# Substitutions in a minibinder against a Paenibacillus acyl carrier-related protein

The target is the peptide maturation system acyl carrier-related protein from Paenibacillus.

Target sequence: MDLDQVREEINEIVFDVMGMDKNKLKDENYFYEDLLGEAMQFSPRDLLVLFVHIEERLQIQIPEADILNGCFNSLDRIHSTVCRIIQEKRIKELV

Starting binder sequence: PSVLEELDEEFRRAIEENRDELEPLIKEGKINEVLAFLIRFLKRRNPEILREAARNPDSARRRA

The predicted pose of the binder on its target:
């Protein structure tokens, strides 16, 4: 599993969408922070754009249930959700 | 005609057209539910604008 490559691609997407330096994206002061909070200051529009970029560039479909459960609450949640989806997709391809 | 301006317009129209359903969620701070609704609505109404936004280098705040 190329999970390290997936995580790096997510950081590239966030950099492309938000202009946030990849080093800051790996900083624990930002990784667990609420994206809509004061530290990150994403807007709901930013999350929509980020969602679209993630699905298109990684060729995945993020289930609505994951969005409702807060997969876009923080970078940590995005990384965990996307890695899970990719692992599940690879398992299905083996069947 | 910027893809960002088209996306902004579609985002605004989606909220206005669905105000009865979205305003209570916004007032209650249920942002995840708003996001899920808008994604579902835009995928049905204008999936091409979503794909164009994903490919456009100027679609978001790219600058550091």
């Amino acid at each position: 599993m190329d999970l390290d490559q997936v995580r790096e691609e997510i950081n590239e997407i966030v950099f492309d969408v938000m202009g946030m330096d990849k080093n800051k994206l790996k900083d624990e002061n930002y990784f667990y922070e609420d994206l809509l909070g004061e530290a990150m200051q994403f807007s709901p529009r930013d999350l929509l754009v980020l969602f679209v970029h993630i699905e298109e560039r990684l060729q995945i479909q993020i289930p609505e249930a994951d969005i409702l459960n807060g997969c876009f609450n923080s970078l940590d949640r995005i990384h965990s959700t996307v890695c899970r989806i990719i692992q599940e997709k690879r398992i299905k391809e083996l069947v | 005609p910027s893809v960002l301006e088209e996306l902004d317009e579609e985002f605004r129209r989606a909220i206005e057209e669905n105000r009865d359903e979205l305003e209570p969620l916004i007032k209650e701070g249920k942002i995840n539910e708003v996001l899920a609704f808008l994604i579902r609505f835009l995928k049905r109404r204008n999936p091409e604008i979503l794909r164009e936004a994903a490919r456009n280098p100027d679609s978001a705040r790219r600058r550091a």

All structures and binding outcomes here are predicted in silico, with a model scoring each interface, and none is measured.

## 1. L35G/R40A/R61A

L35G/R40A/R61A is far inferior to the starting design by the score. Originally, binder L35 sits against target L47, L48, I67 and F72, binder R40 pairs with target E64, and binder R61 grazes the surface around target D16. The mutant cannot be placed reliably on the target. Glycine in helix 2 plausibly both empties a hydrophobic site and loosens the helix, although its effect is not isolated.

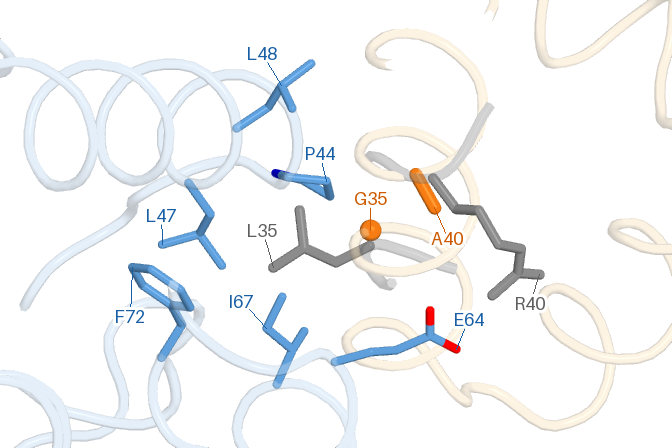
L35G and R40A laid onto the starting pose near target L47, L48, E64, I67 and F72, with old side chains gray, new ones orange and target residues blue. Throughout, dashed lines are the polar contacts of just the one model drawn; only those that persist from model to model count as bonds in the text.

## 2. D8S/F11W/R62V

Computed binding goes up with D8S/F11W/R62V, which becomes the running best. In binder helix 1, W11 keeps the phenylalanine's contacts with target R45 and L48 and also reaches target P44, while binder L7 now meets target L48. Binder S8 replaces a salt bridge to target R45 with a hydrogen bond, and V62 gives up only glancing loop contacts. The broader indole ring may bury more surface, but any of the three substitutions could contribute.

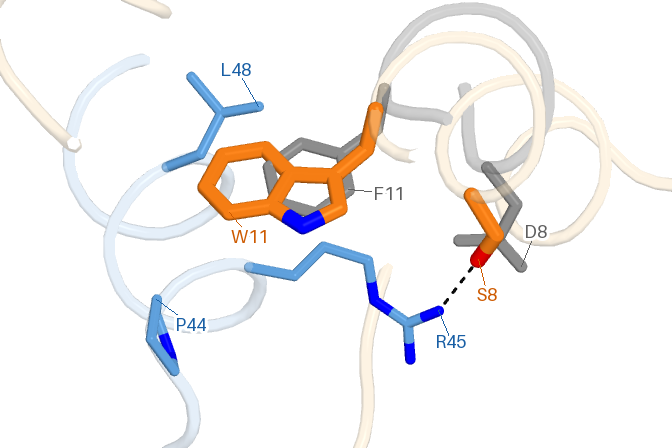
F11W and D8S beside target P44, R45 and L48.

## 3. S59A/A64Q

S59A/A64Q leaves predicted affinity essentially unchanged and is not kept. In the binder's terminal loop, position 59 loses its hydrogen bond to target H53 and position 64 its faint contact with target G19. That hydrogen bond may be worth little, as is common where water can take a partner's place.

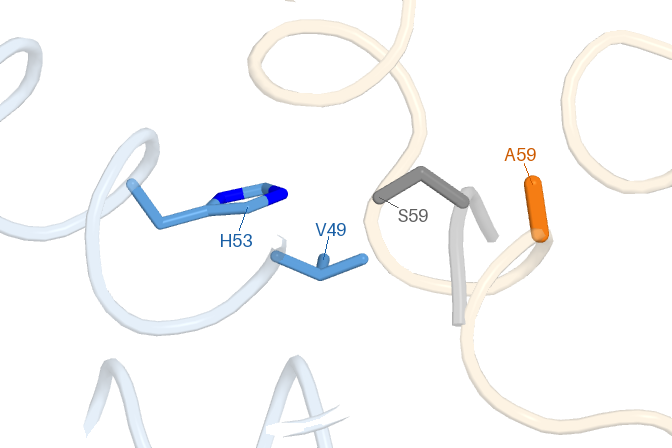
S59A near target V49 and H53.

## 4. E52A/N56D

E52A/N56D comes out ahead in the prediction and is carried forward. Binder position 52, in helix 3, has no persistent target contact as either residue, and loop position 56 only brushes target H53 before and after. The contacts do not explain the gain.

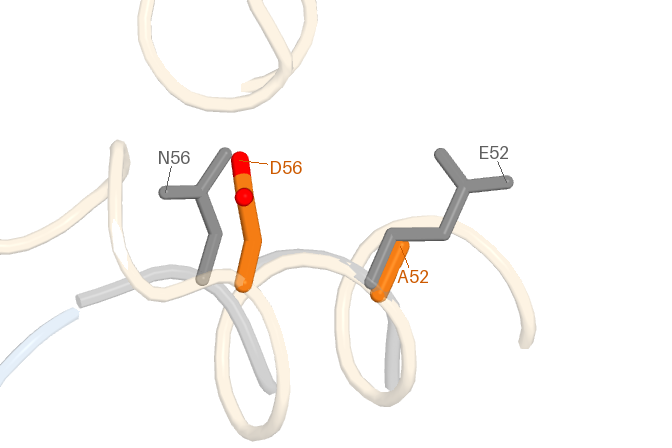
N56D and E52A, with no target residue near enough to draw.

## 5. L4F/R55S/R63E

Predicted affinity falls sharply with L4F/R55S/R63E, so the running best stands. Binder L4 rests on target R45, binder R55 in helix 3 forms a salt bridge with target E56, and binder R63 skims target M18. None of their replacements holds a lasting contact. The lost ion pair is one plausible cost, and the more negative binder may suit the acidic groups on this face less well.

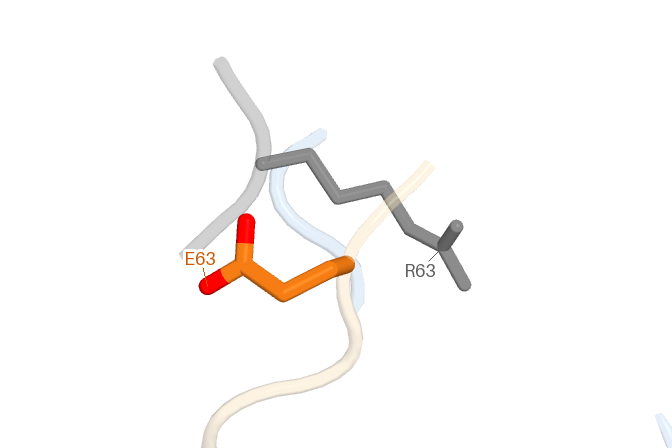
R63E, with the previous binder laid onto the new pose and no target residue within drawing range.

## 6. A54K/R61I

A54K/R61I comes out far behind in the prediction and is dropped. In the running best, binder R61 ties the terminal loop to the target: it makes a backbone-to-backbone hydrogen bond with target D16, lies against target V17 and M18, and pairs with target D46, despite the nearby positive charge of target R45. Isoleucine retains none of this. In helix 3, binder K54 still touches target E56 but loses the alanine's contact with target V52, and binder R55 parts from target E56. Either disruption could account for the decline.

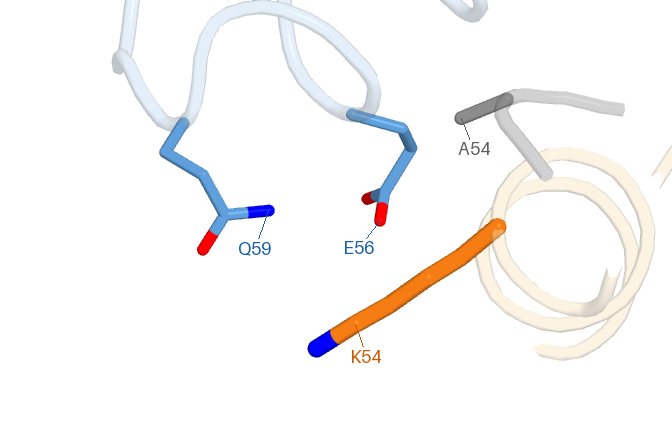
A54K near target E56 and Q59, with the previous binder laid onto the new pose.

## 7. N32D/A54I

With N32D/A54I, computed binding goes down steeply, and neither substitution is kept. Binder N32, in helix 2, hydrogen-bonds to target N73, whereas aspartate loses that bond and sets a charge against nonpolar target L68. Binder I54 keeps the contacts with target V52 and E56 and adds target H53, so extra contact is no guarantee of improvement. Together with the lysine mutant, this suggests that position 54 suits a small residue, though neither mutant isolates it.

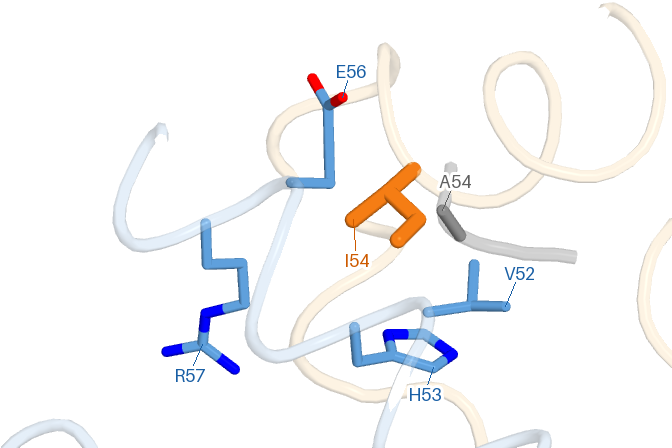
A54I among target V52, H53, E56 and R57.

## 8. A36Y/R61N

A36Y/R61N is markedly inferior by the score and is set aside. Binder A36 nestles against target E64, I67 and L68. Tyrosine loses target I67, and the salt bridge from binder R40 to target E64 gives way to simple packing, perhaps because the ring crowds this part of helix 2. Binder N61 preserves the backbone bond to target D16 but none of arginine's other interactions, which may need a longer side chain.

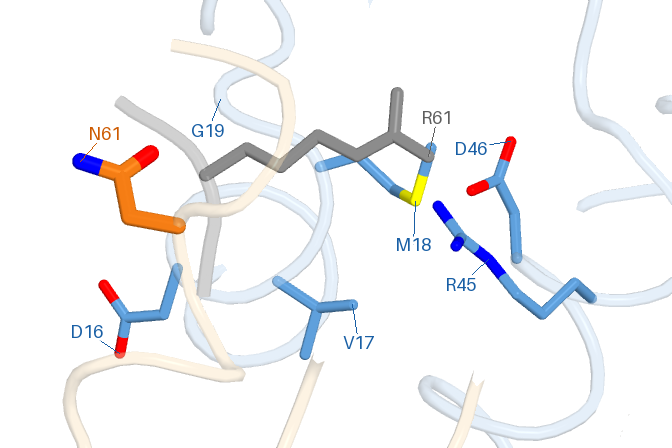
R61N near target D16, V17, M18, R45 and D46.

## 9. I31V/V62Y

Predicted affinity falls for I31V/V62Y, leaving the running best in place. Binder V31, in helix 2, touches target L36 and P44 just as isoleucine does, while binder Y62 exchanges a slight contact with target G19 for packing against target M18. The contacts offer no clear cause, although the smaller valine may fill its site less completely.

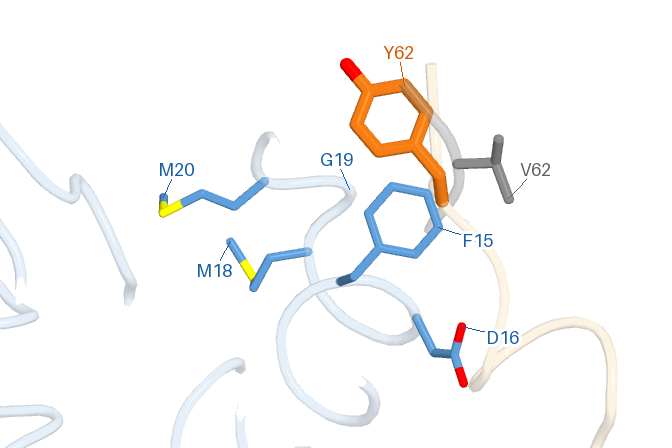
V62Y beside target F15, D16, M18, G19 and M20.

## 10. L4F/S8F

L4F/S8F comes out about level in the prediction and is not adopted. Binder position 4 shifts from target R45 to target V49, and F8 trades serine's hydrogen bond to target R45 for packing on both. Aromatic bulk here on helix 1 appears tolerated but unrewarded. This also hints that L4F alone is not behind the decline of mutant 5.

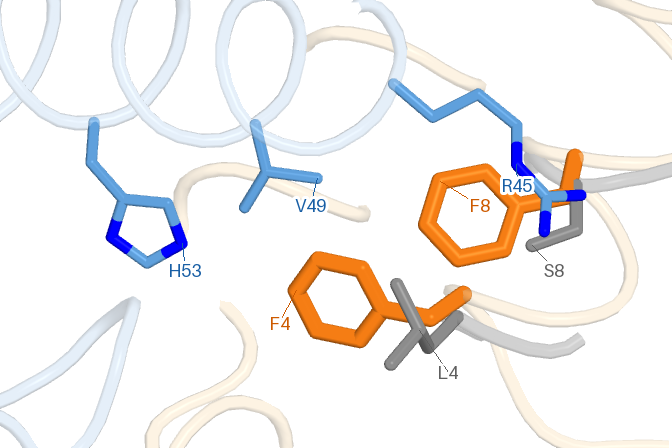
S8F and L4F near target R45, V49 and H53.

## 11. L35T/A36L

Computed binding goes far down with L35T/A36L, which is discarded. Where binder L35 engages target L47, L48, I67 and F72, threonine only just reaches target I67. Binder L36 retains the alanine's partners, but packing is lost between binder I31 and target P44, and between binder R55 and target E56. As with glycine in mutant 1, an underfilled hydrophobic site is a likely cause, though bulk at position 36 may also displace the helix.

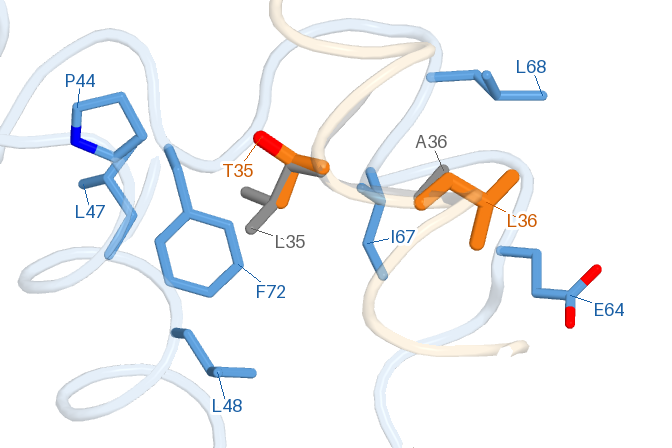
A36L and L35T with target L47, L48, E64, I67, L68 and F72.

## 12. E33P/A60I/R61E

E33P/A60I/R61E is inferior by the score and is not retained. Binder P33 maintains contact with target L68, and binder I60 adds target H53 to an existing contact with target D16. Binder E61 loses all of arginine's interactions and merely grazes target G19. Repulsion from target D16 and D46 is conceivable, but mutants with neutral residues at 61 fare worse still, so the missing arginine is the more consistent explanation.

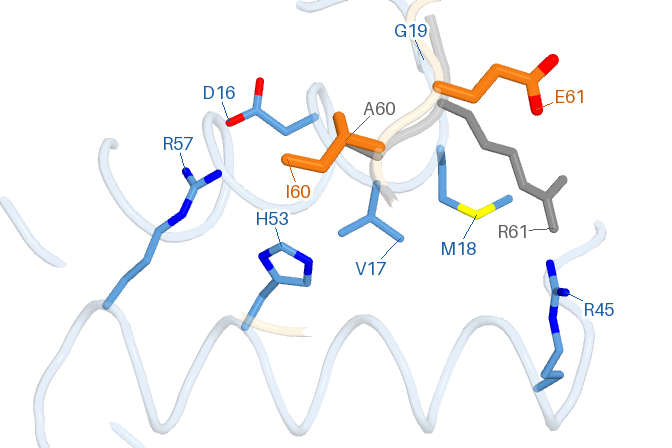
R61E and A60I near target D16, V17, M18, G19 and H53.

## 13. L4A/S59A

Predicted affinity rises with L4A/S59A, making it the running best. Binder A4 largely withdraws from target R45, and binder A59, like the serine, lightly touches target V49 and H53, now also brushing target R45. The main gains lie elsewhere in the loop: binder D56 forms a backbone hydrogen bond to target H53, binder A60 meets target V49, and binder R61 gains a hydrogen bond to the backbone of target D16. Smaller side chains may let the loop settle closer. Since mutant 3 also contains S59A and shows no gain, L4A or the surrounding sequence probably matters.

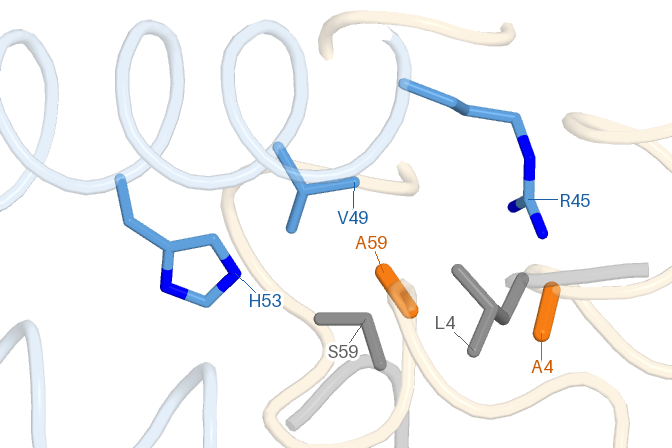
S59A and L4A beside target R45, V49 and H53.

## 14. A36P/I39E/L50F

A36P/I39E/L50F lands far behind in the prediction and is rejected. In the running best, binder A36 lies against target E64, I67 and L68, binder I39 against target L48 and F51, and binder L50 against target L48 and V52. The mutant has no dependable modelled placement, so its contacts are unknown. Proline may distort helix 2, glutamate would bring charge to a hydrophobic patch, and phenylalanine may crowd helix 3.

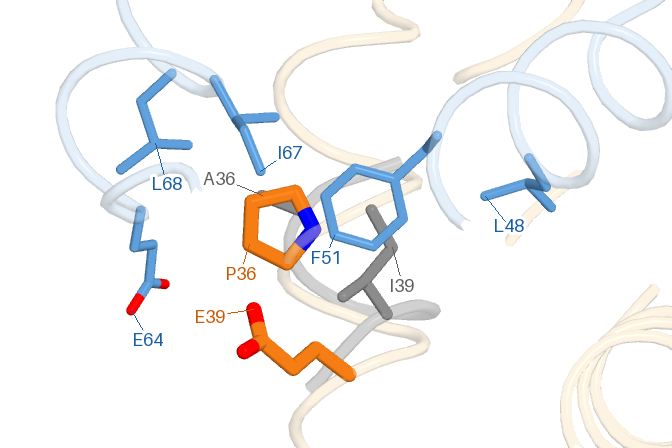
A36P and I39E with target L48, F51, E64, I67 and L68.

## 15. W11F/A59S

Computed binding goes down with W11F/A59S, so these reversions are not kept. Binder F11 touches target P44, R45 and L48, as tryptophan does, but binder I31 loses target P44 and binder L50 loses target L48. New hydrogen bonds from binder S59 to target R45 and H53 do not compensate, nor do new contacts from binder A4 and A60. Consistent with mutant 2, tryptophan may support the surrounding hydrophobic packing.

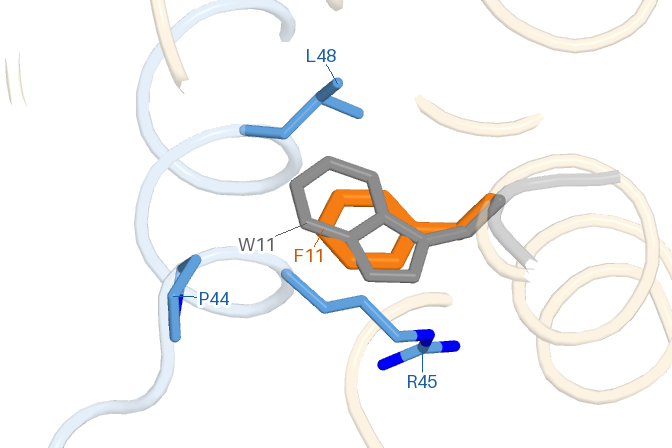
W11F against target P44, R45 and L48.

## 16. W11M/R40A/K43N

W11M/R40A/K43N is greatly inferior by the score, and the running best is unchanged. Binder M11 retains target R45 and L48, but neither it nor binder I31 holds target P44. In helix 2, A40 loses the salt bridge to target E64, and N43 loses lysine's packing on target F51. Binder D56 and A60 also release target H53 and V49. The penalty may be spread across these sites.

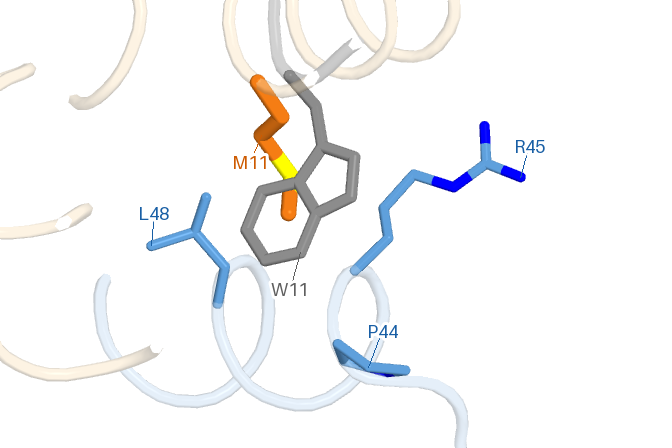
W11M beside target P44, R45 and L48.

## Final design and the target's preferences

The overall best is mutant 13, which carries L4A/D8S/F11W/E52A/N56D/S59A/R62V relative to the start. It is far superior to the starting design by the score, and its interface is predicted with confidence.

Final binder sequence: PSVAEELSEEWRRAIEENRDELEPLIKEGKINEVLAFLIRFLKRRNPEILRAAARDPDAARVRA

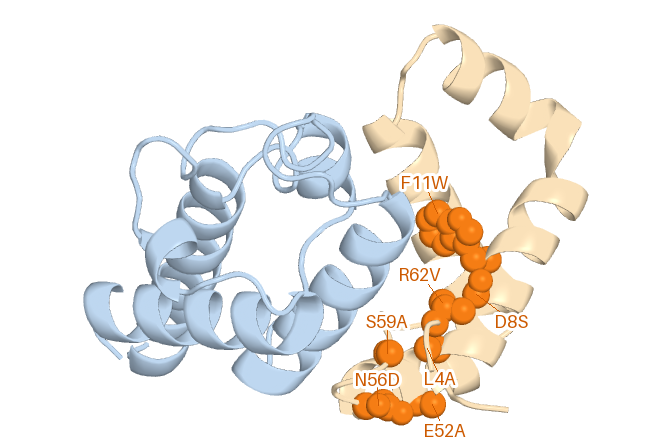
The final complex, with the target pale blue, the binder pale orange and side chains that differ from the start as orange spheres.

The predictions favor a hydrophobic core on binder helix 2: L35 against target L47, L48, I67 and F72, flanked by binder I31 on target L36 and P44 and binder I39 on target L48 and F51. A large aromatic at binder position 11 covers target P44, R45 and L48, while binder L50 spans target L48 and V52. Small residues appear preferable at binder positions 36 and 54, and alanines at 4 and 59 accompany a better-engaged loop.

Around this core, the favored designs pair binder N32 with target N73, binder R40 with target E64 and binder R55 with target E56. They also keep binder K43 on target F51 and binder R61 near target D16. The predictions disfavor shrinking binder L35, putting charge or proline into the core, enlarging binder A36 or A54, and removing these arginines. Because every mutant combines substitutions, each positional preference remains an inference.